The problem this site posed was one of mixed chemistry. Greasy side chains, both aliphatic and aromatic, formed a band across the surface, with lysine, arginine and glutamate set among them. A binder had to cover the greasy part without burying a charge that had no partner, and it had to put the right sign of charge in each place. The target was the molybdenum cofactor carrier from bacteria, possibly one domain of it, and the binder was a small helical protein of 79 residues. All structures and binding effects described here were predicted by computer; none was measured in an experiment.

The target's sequence was: MIISGGQSGVDRAALDFALKHRISCGGWCPLGRMAEDGKIPDRYPLKETESEDPSFRTRKNIEDSDGSLIIYSHEMDEGTRYTLQYAKKEMKPVYLIGLKDGINLGEFKLWIEINHIKTLNVAGPRESSDEGIYGFALNVLKELFK

The starting binder's sequence was: MEEEREELDIREVKLERYLQIARFLIEILKRRERDGKDEDGEGKIVNRKAIKFLRMLEKMLIEIEEAVRRIRRKREEEQ

A model of the two together, with the target as the first chain:
Amino acid sequence: MIISGGQSGVDRAALDFALKHRISCGGWCPLGRMAEDGKIPDRYPLKETESEDPSFRTRKNIEDSDGSLIIYSHEMDEGTRYTLQYAKKEMKPVYLIGLKDGINLGEFKLWIEINHIKTLNVAGPRESSDEGIYGFALNVLKELFK
Amino acid sequence: MEEEREELDIREVKLERYLQIARFLIEILKRRERDGKDEDGEGKIVNRKAIKFLRMLEKMLIEIEEAVRRIRRKREEEQ
Repeated sequence: MIISGGQSGVDRAALDFALKHRISCGGWCPLGRMAEDGKIPDRYPLKETESEDPSFRTRKNIEDSDGSLIIYSHEMDEGTRYTLQYAKKEMKPVYLIGLKDGINLGEFKLWIEINHIKTLNVAGPRESSDEGIYGFALNVLKELFK
Repeated sequence: MEEEREELDIREVKLERYLQIARFLIEILKRRERDGKDEDGEGKIVNRKAIKFLRMLEKMLIEIEEAVRRIRRKREEEQ
């Protein structure tokens, strides 16, 4: 199962990828389904937190997951850094893929197996913070879920 | 400053992943040794050498991780 916060960029790419490939998906989004590109369309099966503050949905998605996949380009934005910091605080597994890292499918599959991941939180920058990250995240997910 | 801290956080996460994999492989090899009663002597020697190597690698990764955490702590104190 793939979950995300529904924001533009990496979050949206994870949900679009899951829906296209008929992978179970969901997650939490802010109250009002707010994202930088407008209201998150109802086709994305997200639950709303009690707050418009994105940090609430970020915490809930980490807590509901078995681990987090963080996709970024050269650097993380503030929300992505918060995801990393909170996941570390909660001792939740994290798998990082940056633009320069390449994709190691065997390592990713071992990470999934070792940490018993059934529900994967997918996080990364919003599109305004990292132009083109949506397309990059789609390509990463295609490689990881062959 | 924020970029440098982010790089240290990324390195810590990657080191932790390598540690997880090393420990997992050690456990697989230990289970194989326990269950593989009819292995030839060369096979058992190779398994023991592999476990010894992975334990040494695990120790090295722990030391590197501690060094990275020390560097991060020191830079946070300078701010």

The binder's first helix did most of the work. Near its start, E6 sat by the target's M76 and R81, and I10 packed against Y72, M76 and L96. In the middle, V13 covered V94 and L96, D9 and E12 paired with K88, and K14 paired with D101. Further along, R17 lay on Y95 and W111 and formed a salt bridge with E107, Q20 hydrogen-bonded to N115, and F24 packed against L110 and I114. From the second helix, R72 came close to K88, positive near positive.

The first design carried E6F + V13T. It ranked level with the start, so the start remained the current lead. E6 had paired with the target's R81 and hydrogen-bonded to the backbone of M76. F6 gave up both polar contacts but still packed on M76 and R81, and it added L84. T13 kept V94 and L96 but lost K88, and the salt bridge from D9 to K88 went too. A plausible reading is that the added greasy contact roughly paid for the lost polar ones.

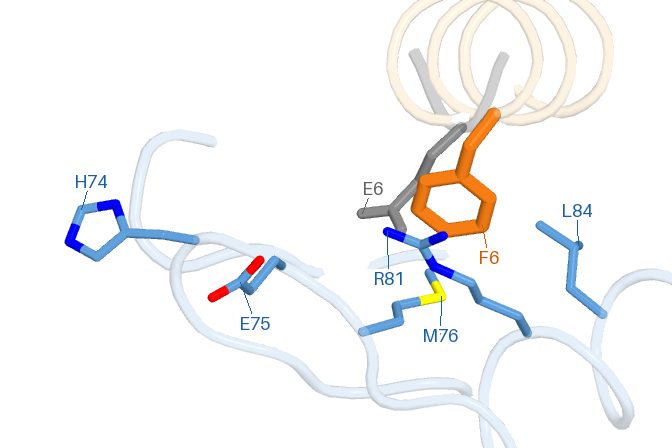
The E6F change near the target's H74, E75, M76, R81 and L84, with the old side chain in gray, the new one in orange and the target in blue. Only one of the repeated predictions is pictured each time, with dashes for its possible hydrogen bonds; the text goes by what most predictions agree on, which may be fewer bonds.

Next came V13T + K14N, again built on the start. This design was superior by the score and became the current lead. T13 packed on L84, V94 and L96, where V13 had touched K88 instead of L84. N14 only grazed L96, and the salt bridge that K14 had made with D101 was gone, as was the one from D9 to K88. Q20 gained packing on I114. More contacts were lost than won, so they don't explain the gain, and the two changes can't be separated.

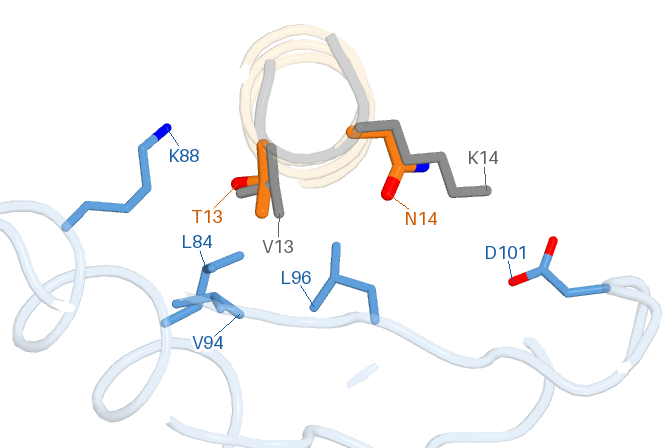
The V13T + K14N changes beside the target's L84, K88, V94, L96 and D101.

Then R17E + F24Y went into that lead. Computed binding went down by a wide margin, and the lead stood. R17 had packed on Y95 and W111 and paired with E107; F24 had packed on L110 and I114. With both changed, the model no longer settled on a trustworthy position for the binder, so no new contacts can be read. E17 would have brought a negative charge towards the negative E107, a likely source of trouble, though F24Y changed at the same time.

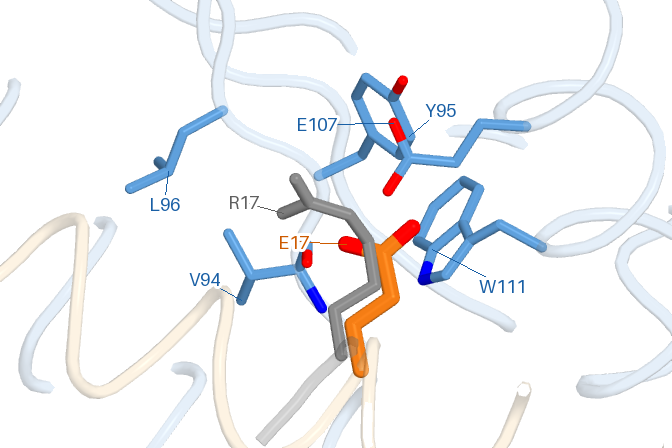
The R17E change, with the variant laid onto the earlier design's pose, near the target's V94, Y95, L96, E107 and W111.

The following design changed the second helix: A50H + F53L + L61V. It scored above the lead and replaced it. None of these three positions touched the target, before or after. What shifted was elsewhere: E16, on the first helix, gained a salt bridge with K88, and R72 was no longer crowding that same lysine. Both shifts suit a positive residue, but how changes so far from the target brought them about isn't something the contacts show.

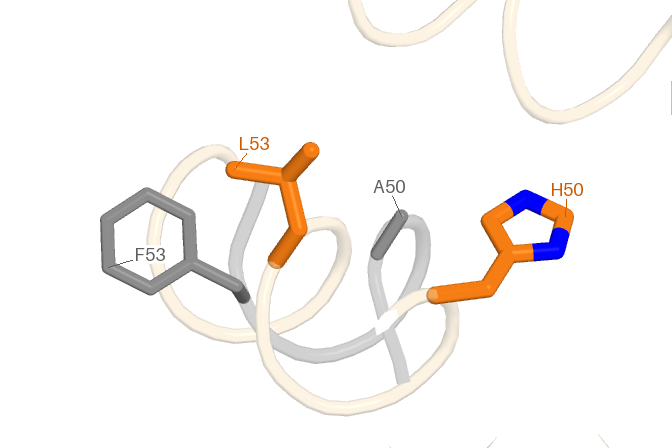
The A50H and F53L changes, with the old binder laid onto the new pose and no target residue close enough to be drawn.

On this new lead, E3T + T13Y was tried. It ranked far lower, and the lead was kept. E3 had sat close to the target's E75, two negative charges side by side, so losing it looked harmless on paper. T13 had packed neatly on L84, V94 and L96. In the new model the binder's placement was too uncertain to interpret. The much larger tyrosine may have been too big for a spot that had held valine and threonine, but E3T came along with it.

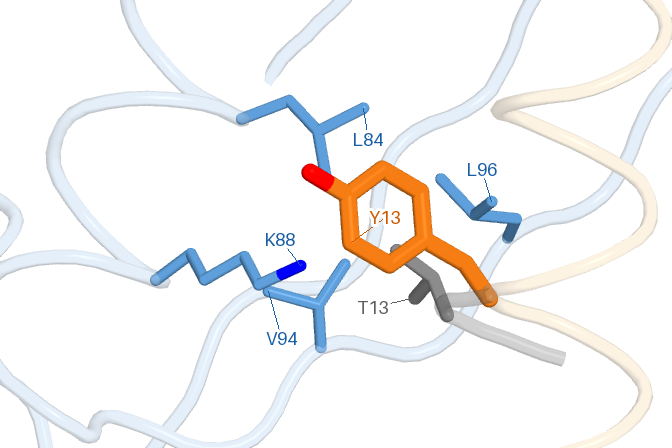
The T13Y change near the target's L84, K88, V94 and L96.

R17Q + F24M came next. This one scored far below the lead, which therefore stayed. R17 had given both packing, on Y95 and W111, and a salt bridge with E107. Glutamine is polar but uncharged, so it couldn't have replaced that salt bridge. At the other position, methionine took the place of a phenylalanine packed on L110 and I114. Once more the predicted pose was unreliable, and the blame can't be divided between the two.

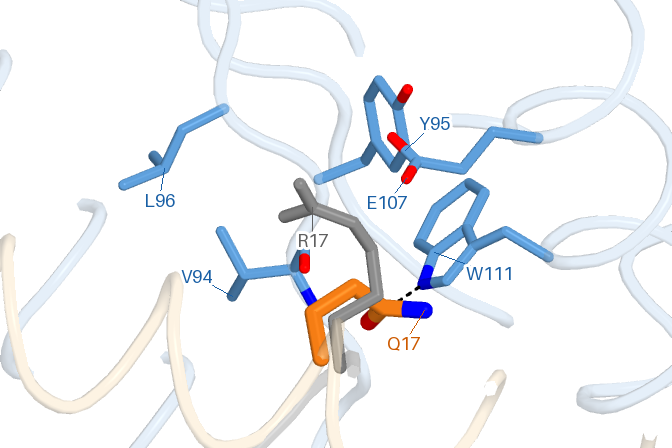
The R17Q change near the target's V94, Y95, L96, E107 and W111.

The next design combined D9L + N14K + Y18K. By the score it was neither superior nor inferior, and the lead didn't change. There was plenty of movement underneath. D9 had merely brushed L84 and Q85, while L9 packed on L84 and K88. K14 packed on L96 and regained the salt bridge with D101. K18 grazed E107 just as Y18 had. R17 added packing on E107 and a hydrogen bond to the backbone of L96. All these gains bought no better rank, and the contacts don't say why.

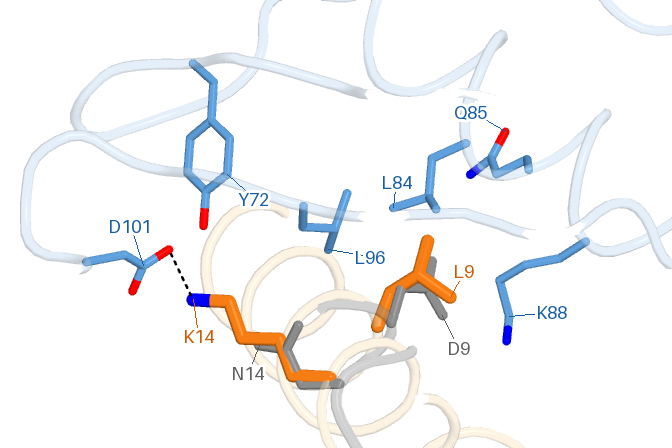
The D9L and N14K changes near the target's Y72, L84, Q85, K88, L96 and D101.

I10L + R75Y followed. Computed binding fell steeply, and the current lead held its place. I10 had packed on Y72, M76 and L96, while R75, on the second helix, had only skimmed K88. The new model gave no dependable placement. Leucine is as greasy as isoleucine and the same size, so if position 10 was at fault, side-chain shape is the likelier issue; R75Y could equally have been responsible.

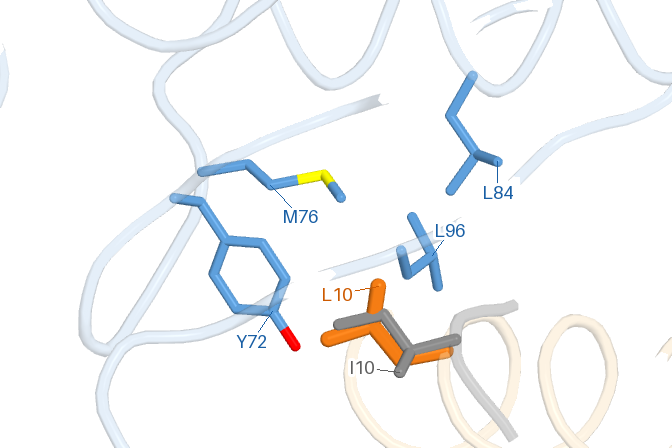
The I10L change near the target's Y72, M76, L84 and L96.

After that came Q20R + F24M. It was inferior by a large margin, so nothing was carried forward. Q20 had hydrogen-bonded to N115 and packed on I114, right next to where F24 met I114 and L110. Both neighbors were changed at once, and the model lost confidence in where the binder sat. Swapping a neutral side chain for a charged one beside a greasy isoleucine may have hurt, but methionine at 24 was there as well.

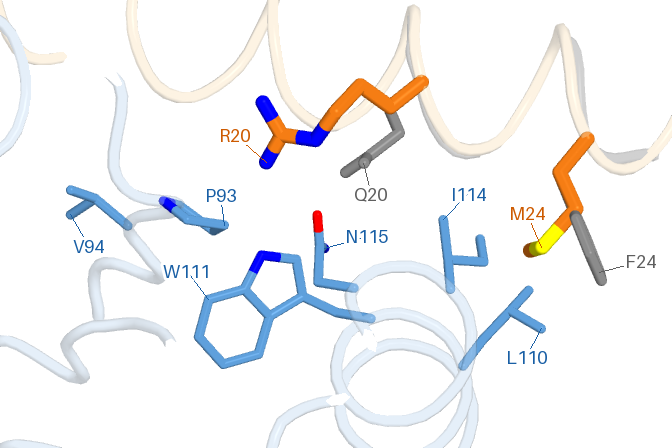
The Q20R + F24M changes, with the variant laid onto the earlier design's pose, near the target's P93, V94, L110, W111, I114 and N115.

The next set was I21V + F24Y + R70E. It came out about even with the lead, which stayed put. V21, smaller than isoleucine, only lightly touched E107, L110 and I114, where I21 had packed on E107. Y24 kept the packing on L110 and I114 and added a hydrogen bond to E113. R70 had no target contact, and neither did E70. Tyrosine keeps the aromatic ring, which probably explains why those greasy contacts survived. This also makes F24Y a less likely culprit in the earlier design that paired it with R17E.

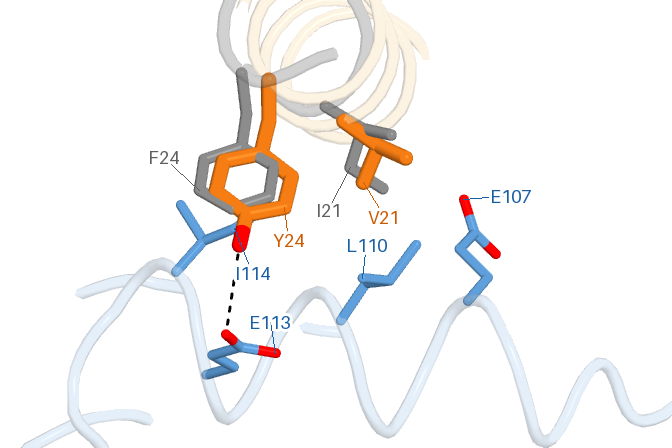
The F24Y and I21V changes near the target's E107, L110, E113 and I114.

Then E2Y + F24L was tested. It ranked far below the lead and was dropped. This time the contacts could be read. Y2 grazed R81 much as E2 had. L24 packed on I114 but no longer on L110, although I21 stepped in to pack on L110. Leucine has no aromatic ring and covers less surface, which may have left this end of the helix poorly held. Still, so large a drop is more than one lost contact would suggest.

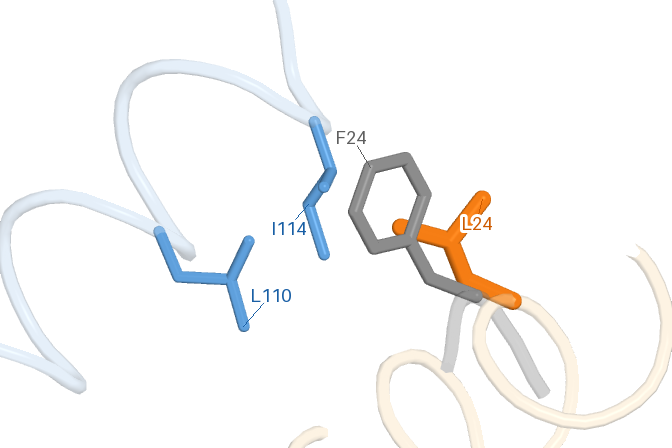
The F24L change near the target's L110 and I114.

E2I + I10Y + Q20D came up next. Computed binding dropped heavily, and the lead was unchanged. E2 had only brushed R81, I10 had packed on Y72, M76 and L96, and Q20 had served I114 and N115. With all three altered, no reliable pose came back. Tyrosine is bulkier than isoleucine and carries a polar group, a doubtful fit for a greasy contact, but D20 put a charge beside I114 in the same design.

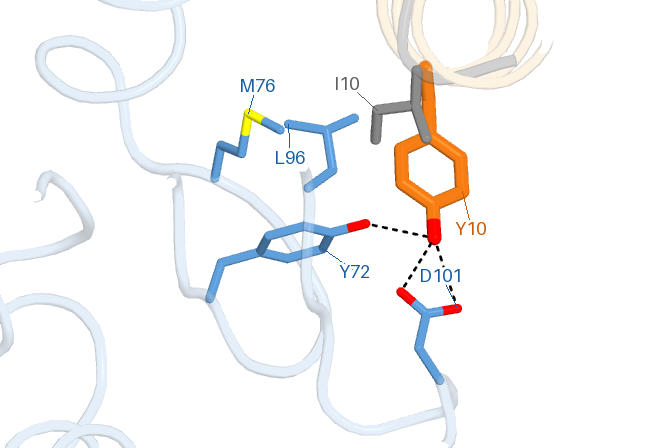
The I10Y change near the target's Y72, M76, L96 and D101.

The next design held D9E + E16Q + F24M. It scored far below the lead, so the lead remained. D9 had just skimmed L84 and Q85, and E9 kept the same charge. E16 had paired with K88; Q16, being neutral, couldn't form that salt bridge. M24 again replaced the phenylalanine that packed on L110 and I114. The binder's position was again not predicted with confidence. M24 had now appeared in three poor designs, each time with different partners, which raised suspicion without proving the case.

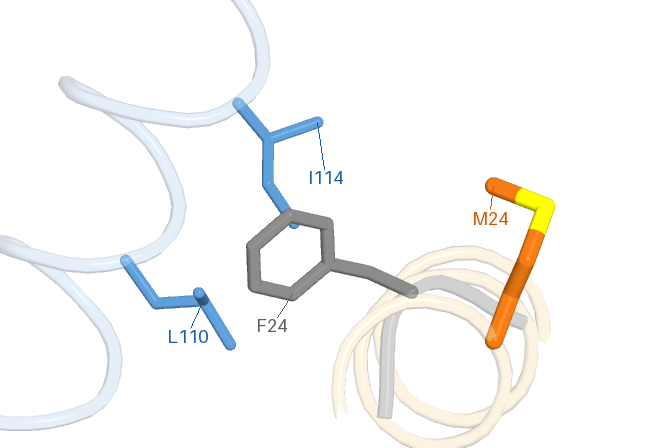
The F24M change near the target's L110 and I114.

E12N + R75K was another pair. It ranked much lower, and the lead stayed. E12 had formed a salt bridge with K88; N12 made no lasting contact with the target. K75 lost even the faint touch on K88 that R75 had had. E16 dropped its own salt bridge with K88, and only a hydrogen bond from T13 was gained there. The probable cost was a target lysine left with no negative partner.

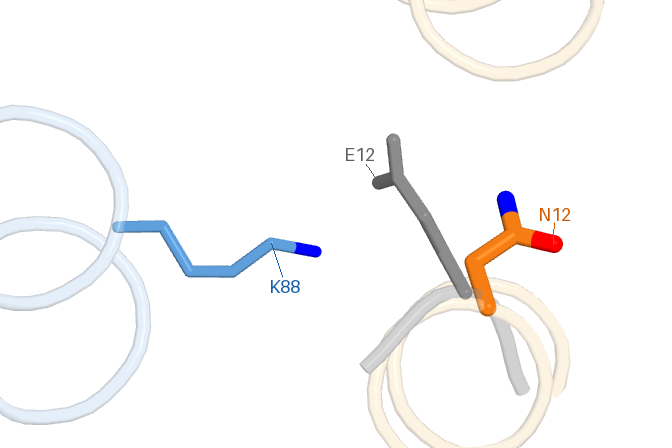
The E12N change near the target's K88.

Next, E6I + D9L went into the lead. Computed binding went up, and this design became the current lead. E6 had paired with R81 and hydrogen-bonded to the backbone of M76; I6 kept only packing on R81. L9, in exchange, packed on L84, Q85 and K88, where D9 had hardly made contact. Leucine against leucine is a sound greasy match, and that may have outweighed the polar losses, though the two changes were never tried apart.

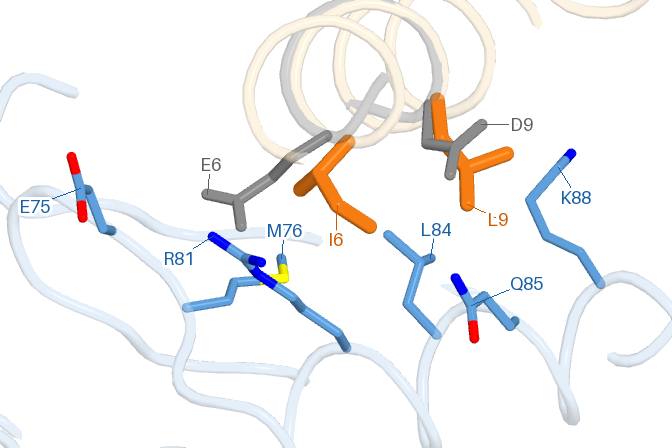
The E6I + D9L changes near the target's E75, M76, R81, L84, Q85 and K88.

On that lead, M1S + E4L + Y18K was built. It ranked higher and took over as the current lead. S1 and L4 touched nothing on the target, like the residues they replaced. K18 formed a salt bridge with E107, which Y18 had only grazed. I6 added packing on Q85, I10 let go of Y72, and E3 was no longer crowding E75. The new pairing of opposite charges is the most visible reason for the gain, but Y18K had earlier failed to form it in a design that only drew level.

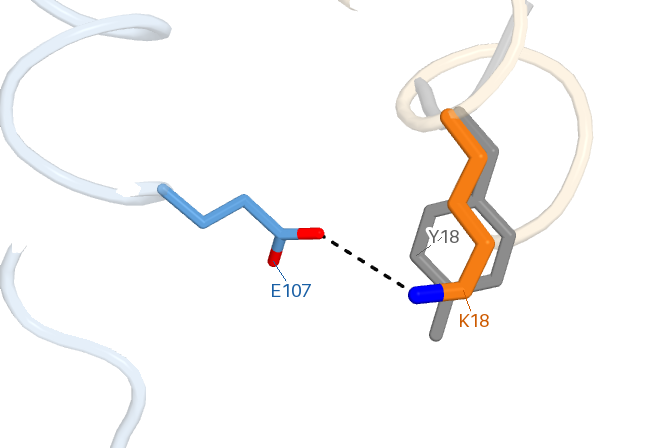
The Y18K change near the target's E107.

E58Q + E63G + E66A then changed the second helix. The score barely distinguished it from the lead, which was kept. None of the three glutamates had touched the target, and neither did their replacements. Three negative charges were removed with no visible effect, as one might expect so far from the interface.

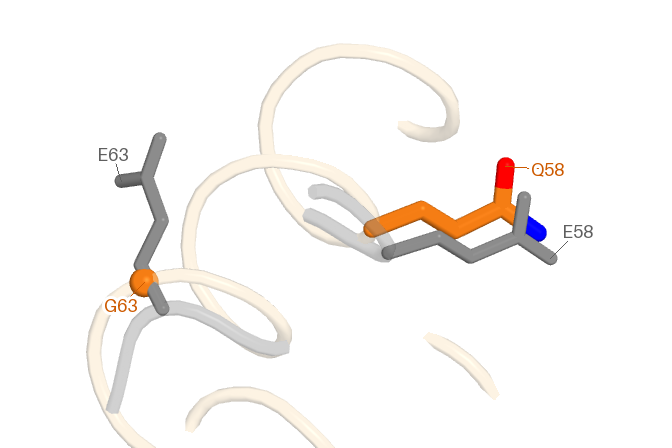
The E58Q and E63G changes, with no target residue close enough to be drawn.

D35K + I45Q was also tried. It ranked on a par with the lead and didn't replace it. D35, late in the first helix, and I45, in the second, both lay away from the target, and K35 and Q45 did too. Even the reversal of charge at 35 left the predicted result where it was, which fits a position with no partner across the interface.

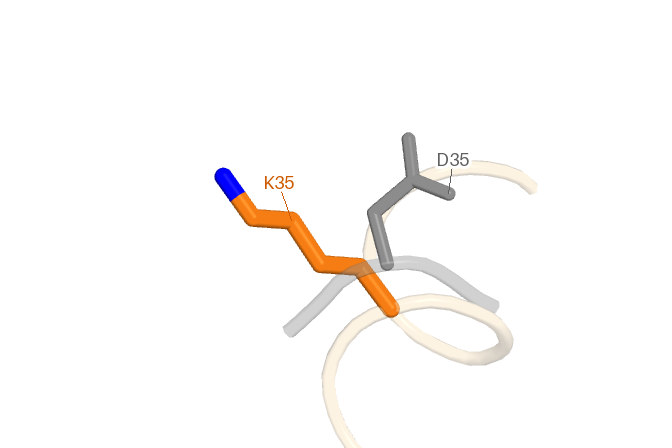
The D35K change, with no target residue close enough to be drawn.

No further design was tested, so the overall best was the one that carried M1S + E4L + Y18K on top of the earlier accepted changes. It ranked far higher than the start, and its interface was predicted with confidence.

The final binder's sequence was: SEELRIELLIRETNLERKLQIARFLIEILKRRERDGKDEDGEGKIVNRKHIKLLRMLEKMVIEIEEAVRRIRRKREEEQ

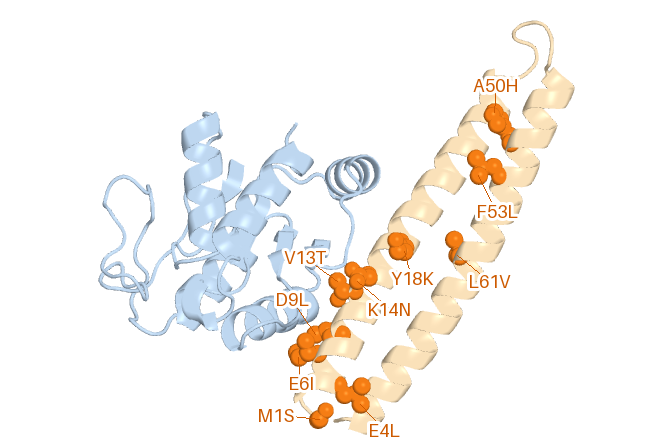
The whole final complex, with the target in pale blue, the binder in pale orange and the side chains that differ from the start as orange spheres.

So what did this target want, as far as the predictions go? They favored a first helix with a greasy face and charges matched to their partners. At 9, leucine covered L84, and it appeared in one design that drew level and one that improved. At 10, isoleucine was the safe choice; leucine and tyrosine appeared only in poor designs, always with other changes. At 13, something small like threonine or valine suited L84, V94 and L96, and tyrosine was suspect. At 24, an aromatic was favored against L110 and I114: phenylalanine, or tyrosine, which held level. Methionine and leucine there always went with large losses, though never alone.

For charge, the predictions favored glutamate at 12 and 16 to answer K88, and arginine at 17 to pair with E107 while covering Y95 and W111. Lysine at 18 could add a second partner for E107. Glutamine at 20 suited I114 and N115, and both charged replacements sat in failed designs. Position 6 was more forgiving, since glutamate, phenylalanine and isoleucine all appeared in designs that held up. So was 14, where lysine's salt bridge with D101 proved dispensable.

What to avoid, then, was a negative charge facing E107, the loss of K88's negative partners, and a poorly matched side chain in the greasy band. Much of the second helix tolerated change, but not without caution: R75 was altered in two poor designs, and the gain from A50H + F53L + L61V remained unexplained.